The target is a CoA-binding protein from Ignavibacteriota, and the sequence used here may be a single domain of it.

Target sequence: MNYCEILKDAKTIAVVGLSTNPNKTSRNIARYLVAAGYKVYGVNPACKERELDGIPVFENLKEIPEKIDIVDVFRRSEDIPQIIPDVININPKVLWLQLGIKNDEAVKPISKKGITVVQDECIYIQHNNCY

The binder is a 123-residue nanobody, numbered sequentially along its chain and not by an antibody scheme.

Starting sequence: QVQLVETGGGLVQAGGSLRLSCAASGSTSRLNKMGWFRQAPGKEREFVATILFLLGITYYADSVKGRFTISRDNGKNMVYLQMHSLKPEDTAIYYCAAKVLGRSPPKGFYDYWGQGTQVTVSS

Modelled complex:
């Protein structure tokens, strides 16, 4: 897997599970990605705010008003099946499941569609290896 | 821009300990990581240790694992290299290095370098 090629090619990132708690890893990594020059969107159906840290927040992936290159996921492995239909619908270049998140069964339809799947990897660590 | 100043070098007997400090000043709000490199006479500069600022993740060269510890003061632009069980082979000029976050094409893994501090380990 060439993580550096993926990260250098991407412009837009949707962070699924962007926490309302400013101290959570999803928030820290989202802020990092903004500072690194990506256009970042958040997805959190429980969030009442329209933005967190200046990042626009939507209820679901389909509401994001532009093409997404990387879907970056901070959801429990057992919750991954819930997002698969939306990921297929928006057809990103990459589905990226963060460190500690893996569901081989759930991601099979994503791989069959030709979308690159990354599992159990920290996007922050991989970005630092490239930049 | 960013200026880096190393302190704490000196002469120490084999088996001894030393702590190096690196102070970063200037436009430091976008610092992403800092690290230590060393260069012995007639050799190429080699990696020693790095700390990534956001999550505090550390990496070490194999030759120093278990003997050296890199750390950072929270909320300060100070990075330390605690060195234990020093060997004559650790004798080198130690350089502090820093990387600021950006989307510019990489010039290398580090943008700024200090002047270095001498560490000499006698047998």
């Amino acid at each position: 897997m060439n993580y550096c090629e993926i990260l250098k090619d991407a412009k837009t990132i949707a962070v699924v599970g962007l926490s309302t708690n400013p101290n959570k890893t999803s928030r820290n990594i989202a802020r990092y990605l903004v500072a690194a020059g990506y256009k970042v969107y958040g997805v959190n159906p429980a969030c009442k705010e329209r933005e967190l840290d200046g990042i626009p927040v939507f209820e679901n992936l389909k509401e994001i008003p532009e093409k997404i290159d990387i879907v970056d996921v901070f959801r429990r492995s057992e919750d991954i099946p819930q997002i698969i239909p939306d990921v297929i619908n928006i057809n990103p270049k990459v589905l990226w499941l963060q460190l500690g998140i893996k569901n081989d069964e759930a991601v099979k339809p994503i791989s069959k569609k030709g979308i690159t799947v990354v599992q159990d990897e920290c996007i922050y660590i991989q970005h630092n290896n490239c930049y | 821009q960013v200026q880096l100043v190393e302190t704490g070098g000196g002469l120490v007997q084999a088996g001894g300990s030393l702590r190096l400090s690196c102070a970063a000043s200037g436009s430091t709000s976008r610092l992403n990581k800092m690290g230590w490199f060393r260069q012995a006479p007639g050799k190429e500069r080699e990696f020693v240790a790095t700390i990534l600022f956001l999550l505090g993740i550390t990496y070490y060269a194999d030759s120093v694992k278990g003997r050296f510890t890199i750390s950072r003061d929270n909320g300060k632009n100070m990075v330390y290299l605690q060195m234990h069980s020093l060997k004559p082979e650790d004798t080198a000029i130690y350089y502090c290095a820093a990387k600021v976050l950006g989307r510019s094409p990489p010039k290398g893994f580090y943008d700024y370098w200090g002047q270095g501090t001498q560490v000499t380990v006698s047998s």

The site is largely helical. At the start, CDR2 lies against the target's Asn28, Tyr32, Tyr124 and Ile125, CDR1 hydrogen-bonds to Ala35 and Asn128, and CDR3 reaches across Ala36 to the loop holding Gly37 and Tyr38. Every structure and outcome described here is computed, not measured. Each trial mutates the best binder so far, called the template, and is compared with it.

Trial 1 is L54E+I57L+R103K. The binder's Leu54 rests against target Asn28, Ile29, Tyr32 and Tyr124, with a backbone hydrogen bond to Tyr124, while Ile57 contacts Tyr124 and Ile125. Arg103 lies along target residues Ala36 to Tyr38 and hydrogen-bonds to Tyr38 and the Ala10 backbone. The combination is expected to hurt, and no reliable bound structure emerges. Burying glutamate among aromatic rings is a plausible cause, though the three mutations cannot be separated.

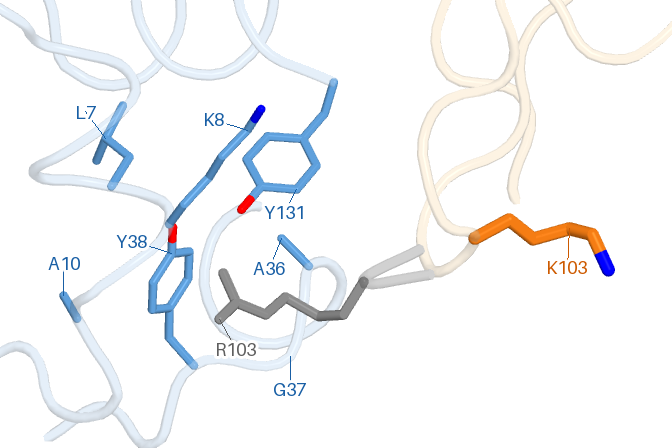
R103K, with the variant overlaid on the template's pose, near target Ala10, Ala36, Gly37 and Tyr38; the old side chain is gray, the new one orange and the target blue. These views use one predicted model apiece and draw its polar contacts as dashes; the discussion ignores those that don't recur across predictions.

Trial 2, L52D+Y59W+F109V, replaces the binder's Leu52, which sits against target Tyr124 and Asn128. Tyr59 only grazes the target's Ile125, as Phe109 does its Asn129 and Tyr131. These mutations are expected to hurt binding. The nanobody cannot be placed with confidence, perhaps because aspartate brings a charge to a spot that leucine fills with nonpolar surface.

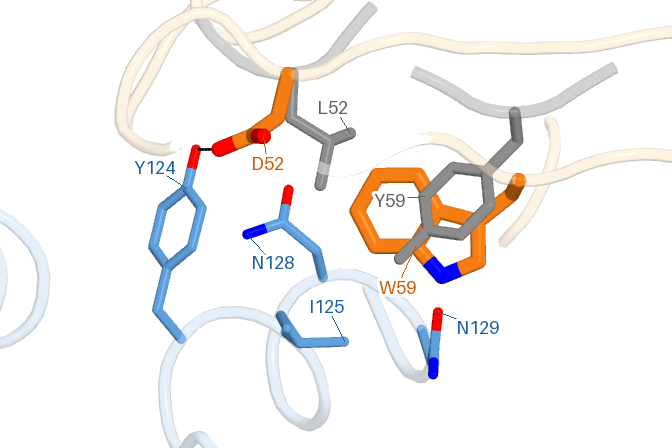
L52D and Y59W beside target Tyr124, Ile125, Asn128 and Asn129.

Trial 3 makes S104P in CDR3, where the serine has no lasting contact with the target. It is expected to make no real difference. Proline stays clear of the target too, and the loop appears to accept its more restricted backbone.

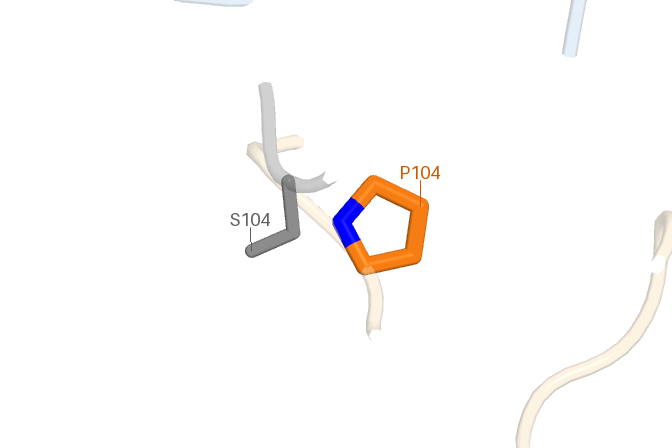
S104P, with no target residue near enough to draw.

In trial 4 the mutation is K33S, at a CDR1 lysine that brushes target Asn128 and Tyr131. Predicted binding stays about level. Serine makes no stable contact. Elsewhere, the binder's Lys99 gains a hydrogen bond to the target's Tyr131 backbone and Arg30 loses its bond to Ala35, changes that may offset each other.

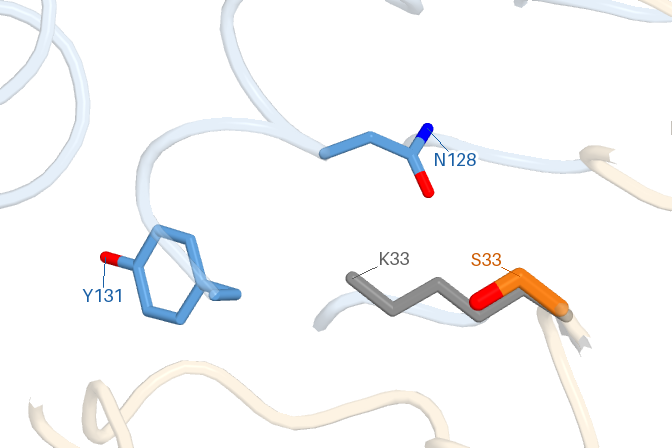
K33S next to target Asn128 and Tyr131.

Trial 5 changes CDR3 with P106R+Y110K+D111E. Pro106 lightly touches the target's Cys130, while Tyr110 and Asp111 have no regular partner. The set is expected to help, and it becomes the template. Arg106 forms a salt bridge with target Asp9, whereas Lys110 and Glu111 make no steady contact. The binder's Pro105 settles onto target Gly37 and Tyr38, Lys99 bonds to the Tyr131 backbone, and Arg103 gives up its packing on Ala36 and Gly37 and its bond to Tyr38. Either the new charge pair or the loop's altered fit could contribute, so no single mutation can be credited.

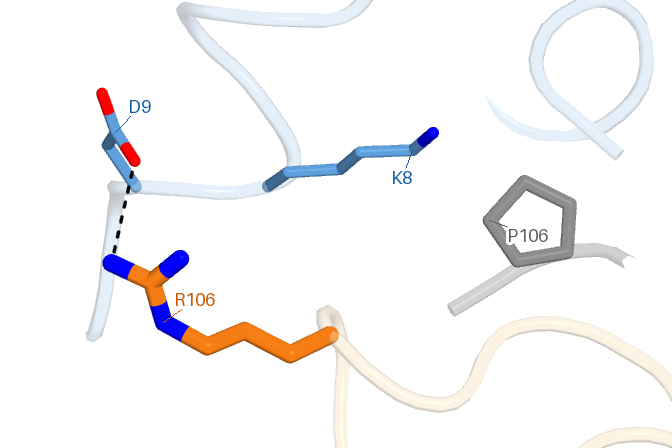
P106R, with the previous binder overlaid on the new pose, near target Lys8 and Asp9.

Trial 6 is R30F+L52D+L54F. In the template, Arg30 hydrogen-bonds to the backbone of target Ala35, Leu52 meets Tyr124 and Asn128, and Leu54 nestles against Asn28, Tyr32 and Tyr124. Together the mutations are expected to hurt, leaving no trustworthy model of the complex. L52D is shared with trial 2, which makes it a suspect, but it is not tested alone. Phenylalanine also cannot replace the arginine's hydrogen bond and may be too bulky at position 54.

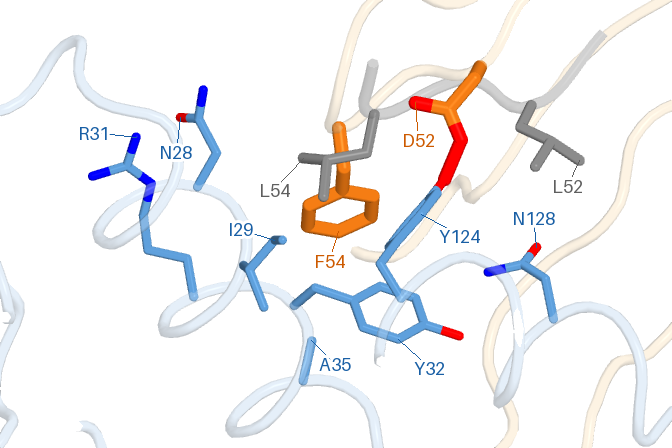
L54F and L52D among target Asn28, Ile29, Tyr32, Tyr124 and Asn128.

Trial 7 tests L55S, at a CDR2 leucine that leans on the target's Tyr124. This mutation is expected to hurt. With serine there is no dependable binding pose, probably because a small polar side chain cannot cover the tyrosine ring as leucine does.

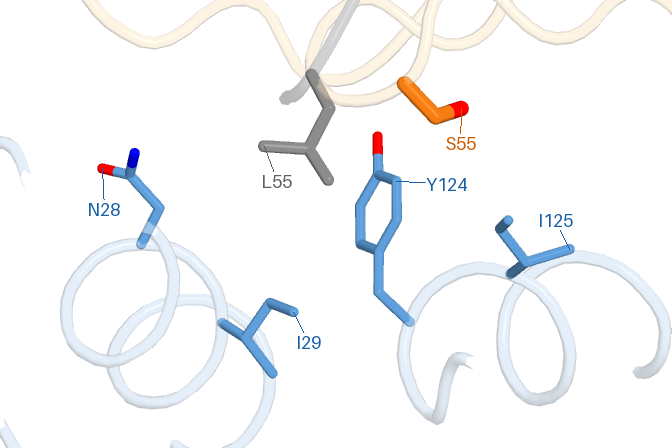
L55S near target Asn28, Ile29, Tyr124 and Ile125.

Trial 8 introduces N32M, where the binder's asparagine hydrogen-bonds to target Asn128. Little change is expected. Methionine lies against Asn128 instead, while the binder's Phe109 loses its packing on that residue. Nonpolar contact seems able to stand in for the hydrogen bond.

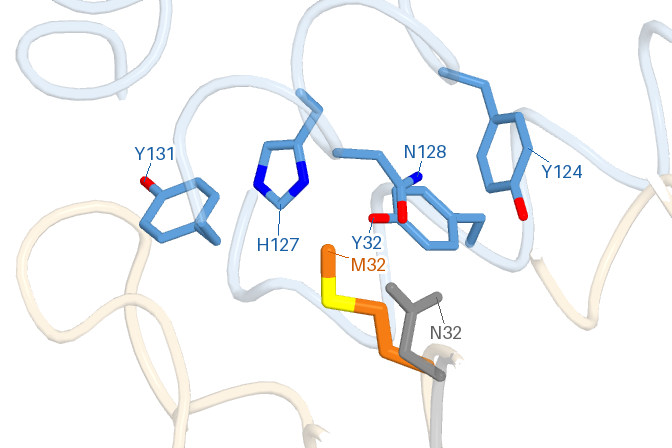
N32M with target Tyr32, Tyr124, His127, Asn128 and Tyr131.

Trial 9 combines L54M+R103K+R106I. Leu54 contacts target Asn28, Tyr32 and Tyr124, Arg103 now only skims Ala36 and Gly37, and Arg106 pairs with Asp9. The result is expected to be on a par with the template. Met54 keeps the leucine's contacts, including the backbone hydrogen bond, and also reaches target Ile29, as suits a flexible nonpolar chain. Lys103 and Ile106 have no stable partners, and the binder's Lys99 and Phe109 lose their links to Tyr131 and Asn128, respectively. The salt bridge thus looks dispensable, unless methionine compensates for its loss.

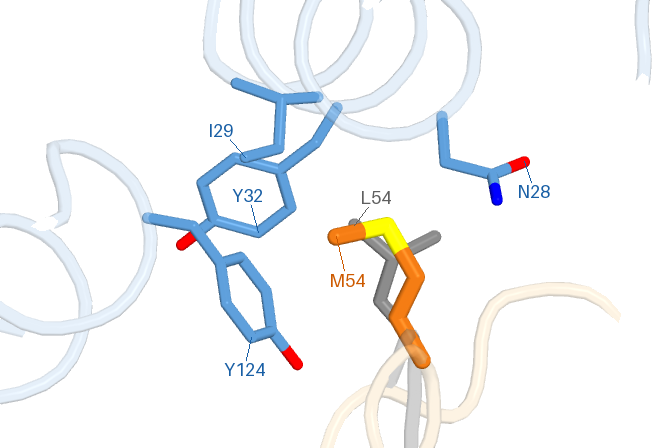
L54M amid target Asn28, Ile29, Tyr32 and Tyr124.

Trial 10, L55E, returns to the leucine resting on target Tyr124. Glutamate is expected to hurt binding, and the complex cannot be modelled reliably. It has the length that serine lacks, so the two results suggest that this position needs nonpolar character as well as reach.

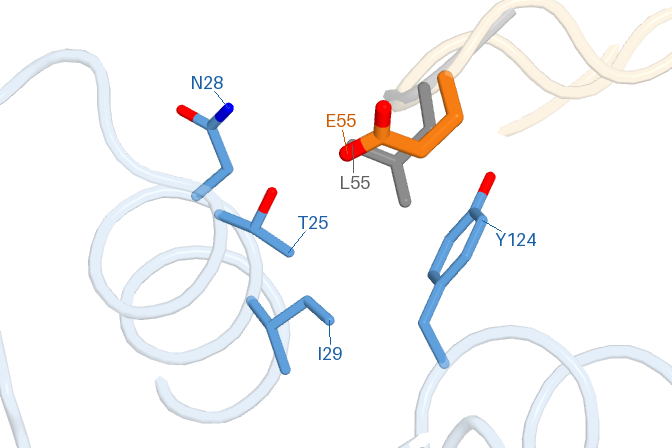
L55E near target Thr25, Asn28, Ile29 and Tyr124.

Trial 11 is R30S+F53Y+Y59D. Arg30 bonds to the target's Ala35 backbone, while Phe53 and Tyr59 make glancing contact with Tyr124 and Ile125, respectively. These changes are expected to hurt. Ser30 and Asp59 lose touch with the target, Tyr53 still grazes Tyr124, and the binder's Phe109 gains contact with target His127. Serine's short reach may contribute, but the same hydrogen bond disappears in trial 4 without a net penalty, so the other mutations may matter too.

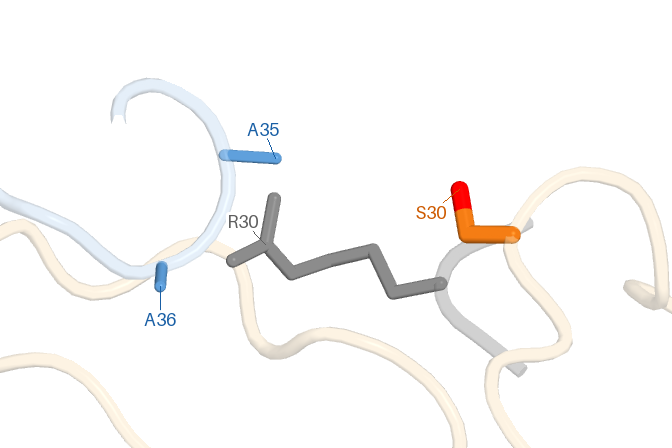
R30S beside target Ala35 and Ala36.

Trial 12 takes R103K alone, at an arginine that sits loosely by target Ala36 and Gly37. It is expected neither to help nor to hurt. Lysine keeps the charge and the same light contact, so this template seems to ask little of the position. That does not clear the mutation in trial 1, where the arginine is more engaged.

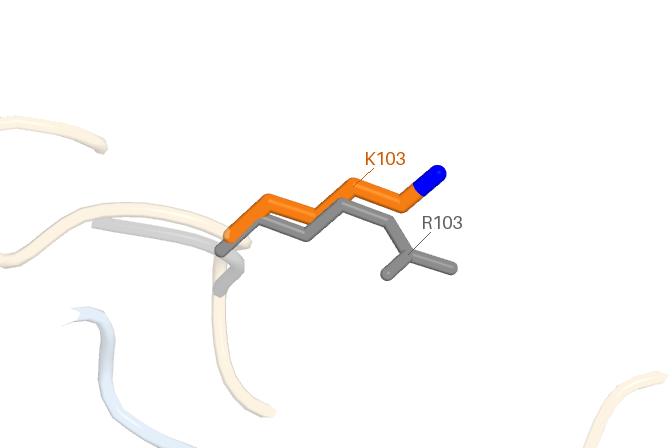
R103K, with no target residue within drawing distance.

Trial 13 makes L55I+L101F+R106S. Leu55 covers target Tyr124, Leu101 fits against Tyr32, Ala35 and Ala36, and Arg106 pairs with Asp9. The trio is expected to hurt, with no convincing pose for the nanobody. Since trial 9 tolerates losing the salt bridge, shape is a likelier explanation. Phenylalanine may crowd the helix, or isoleucine's earlier branch may fit the tyrosine poorly.

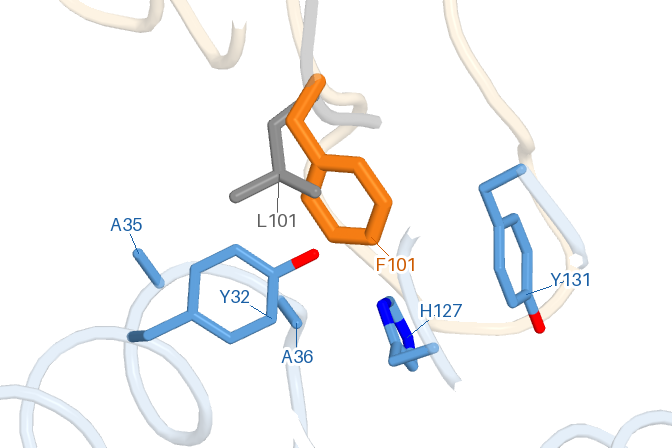
L101F with target Tyr32, Ala35, Ala36, His127 and Tyr131.

Trial 14 applies K33S to the current template, in which Lys33 hydrogen-bonds to the backbone of target Asn128. The mutation is expected to help greatly, and it is carried forward. Serine has no consistent contact, so the contacts do not explain the gain. Removing a long charged side chain may relieve crowding or the cost of burying it. The contrast with trial 4 suggests that the effect depends on the CDR3 mutations from trial 5.

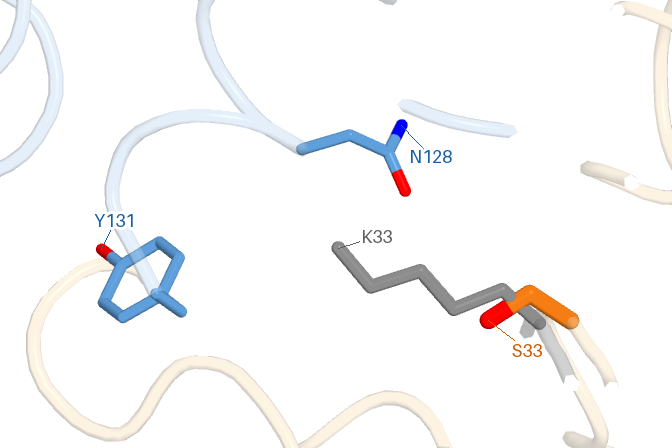
K33S alongside target Asn128 and Tyr131.

Trial 15 is G108P, at a CDR3 glycine that just reaches the target's Tyr131. Proline is expected to help by a wide margin, and it joins the template. Its ring presses against target Lys8, Cys130 and Tyr131, and the binder's Pro105 also gains contact with Lys8. Meanwhile Lys99 and Pro105 lose hydrogen bonds to Tyr131, and Phe109 no longer rests on it. Added nonpolar contact and a stiffer loop probably outweigh those losses.

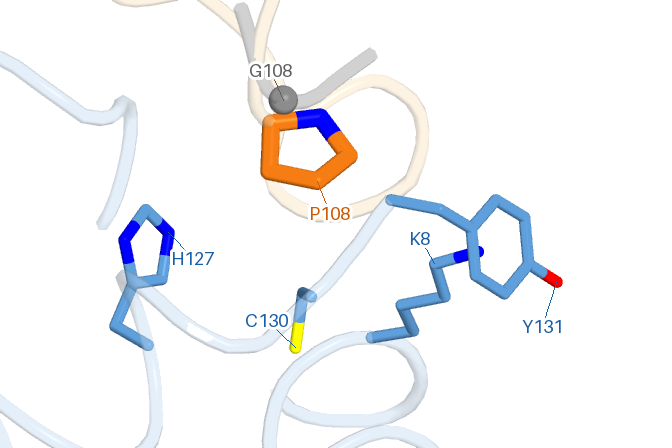
G108P by target Lys8, His127, Cys130 and Tyr131.

The best design overall carries K33S+P106R+G108P+Y110K+D111E. Its modelled interface is confident, and it is expected to bind far better than the starting nanobody.

Final sequence: QVQLVETGGGLVQAGGSLRLSCAASGSTSRLNSMGWFRQAPGKEREFVATILFLLGITYYADSVKGRFTISRDNGKNMVYLQMHSLKPEDTAIYYCAAKVLGRSPRKPFKEYWGQGTQVTVSS

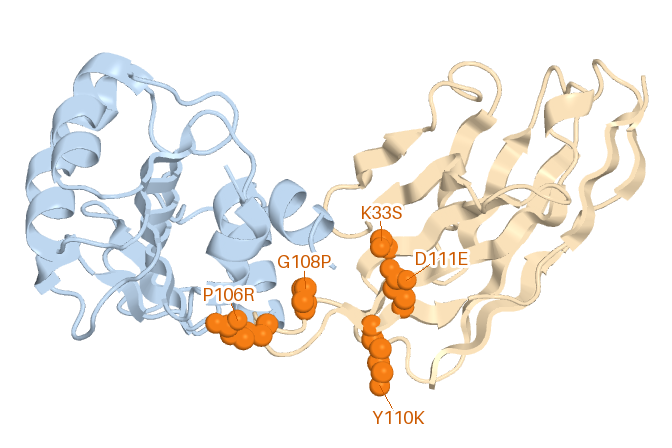
The final complex, with the target pale blue, the binder pale orange and the side chains that differ from the start as orange spheres.

For this target, the predictions favor a nonpolar CDR2 patch around its Tyr124, made by the binder's Leu52, Leu54, Leu55 and Ile57. The evidence is clearest at position 55, where serine and glutamate are each expected to hurt. Acidic residues at 52 and 54 and phenylalanine at 54 or 101 also look best avoided, although they appear only in combinations. Methionine seems acceptable at 54, and leucine at 101 suits the target's Tyr32, Ala35 and Ala36.

In CDR3, the predictions favor proline at 108 against target Lys8, Cys130 and Tyr131, with the binder's Pro105 on Lys8, Gly37 and Tyr38 and its Phe109 on His127 and Asn128. Arg106 complements target Asp9 but may not be essential, and positions 103 and 104 tolerate the single changes tried. In CDR1, the favored choices are Arg30 to reach the target's Ala35 backbone, asparagine or methionine at 32 against Asn128, and, once CDR3 carries the trial 5 mutations, a small serine in place of lysine at 33.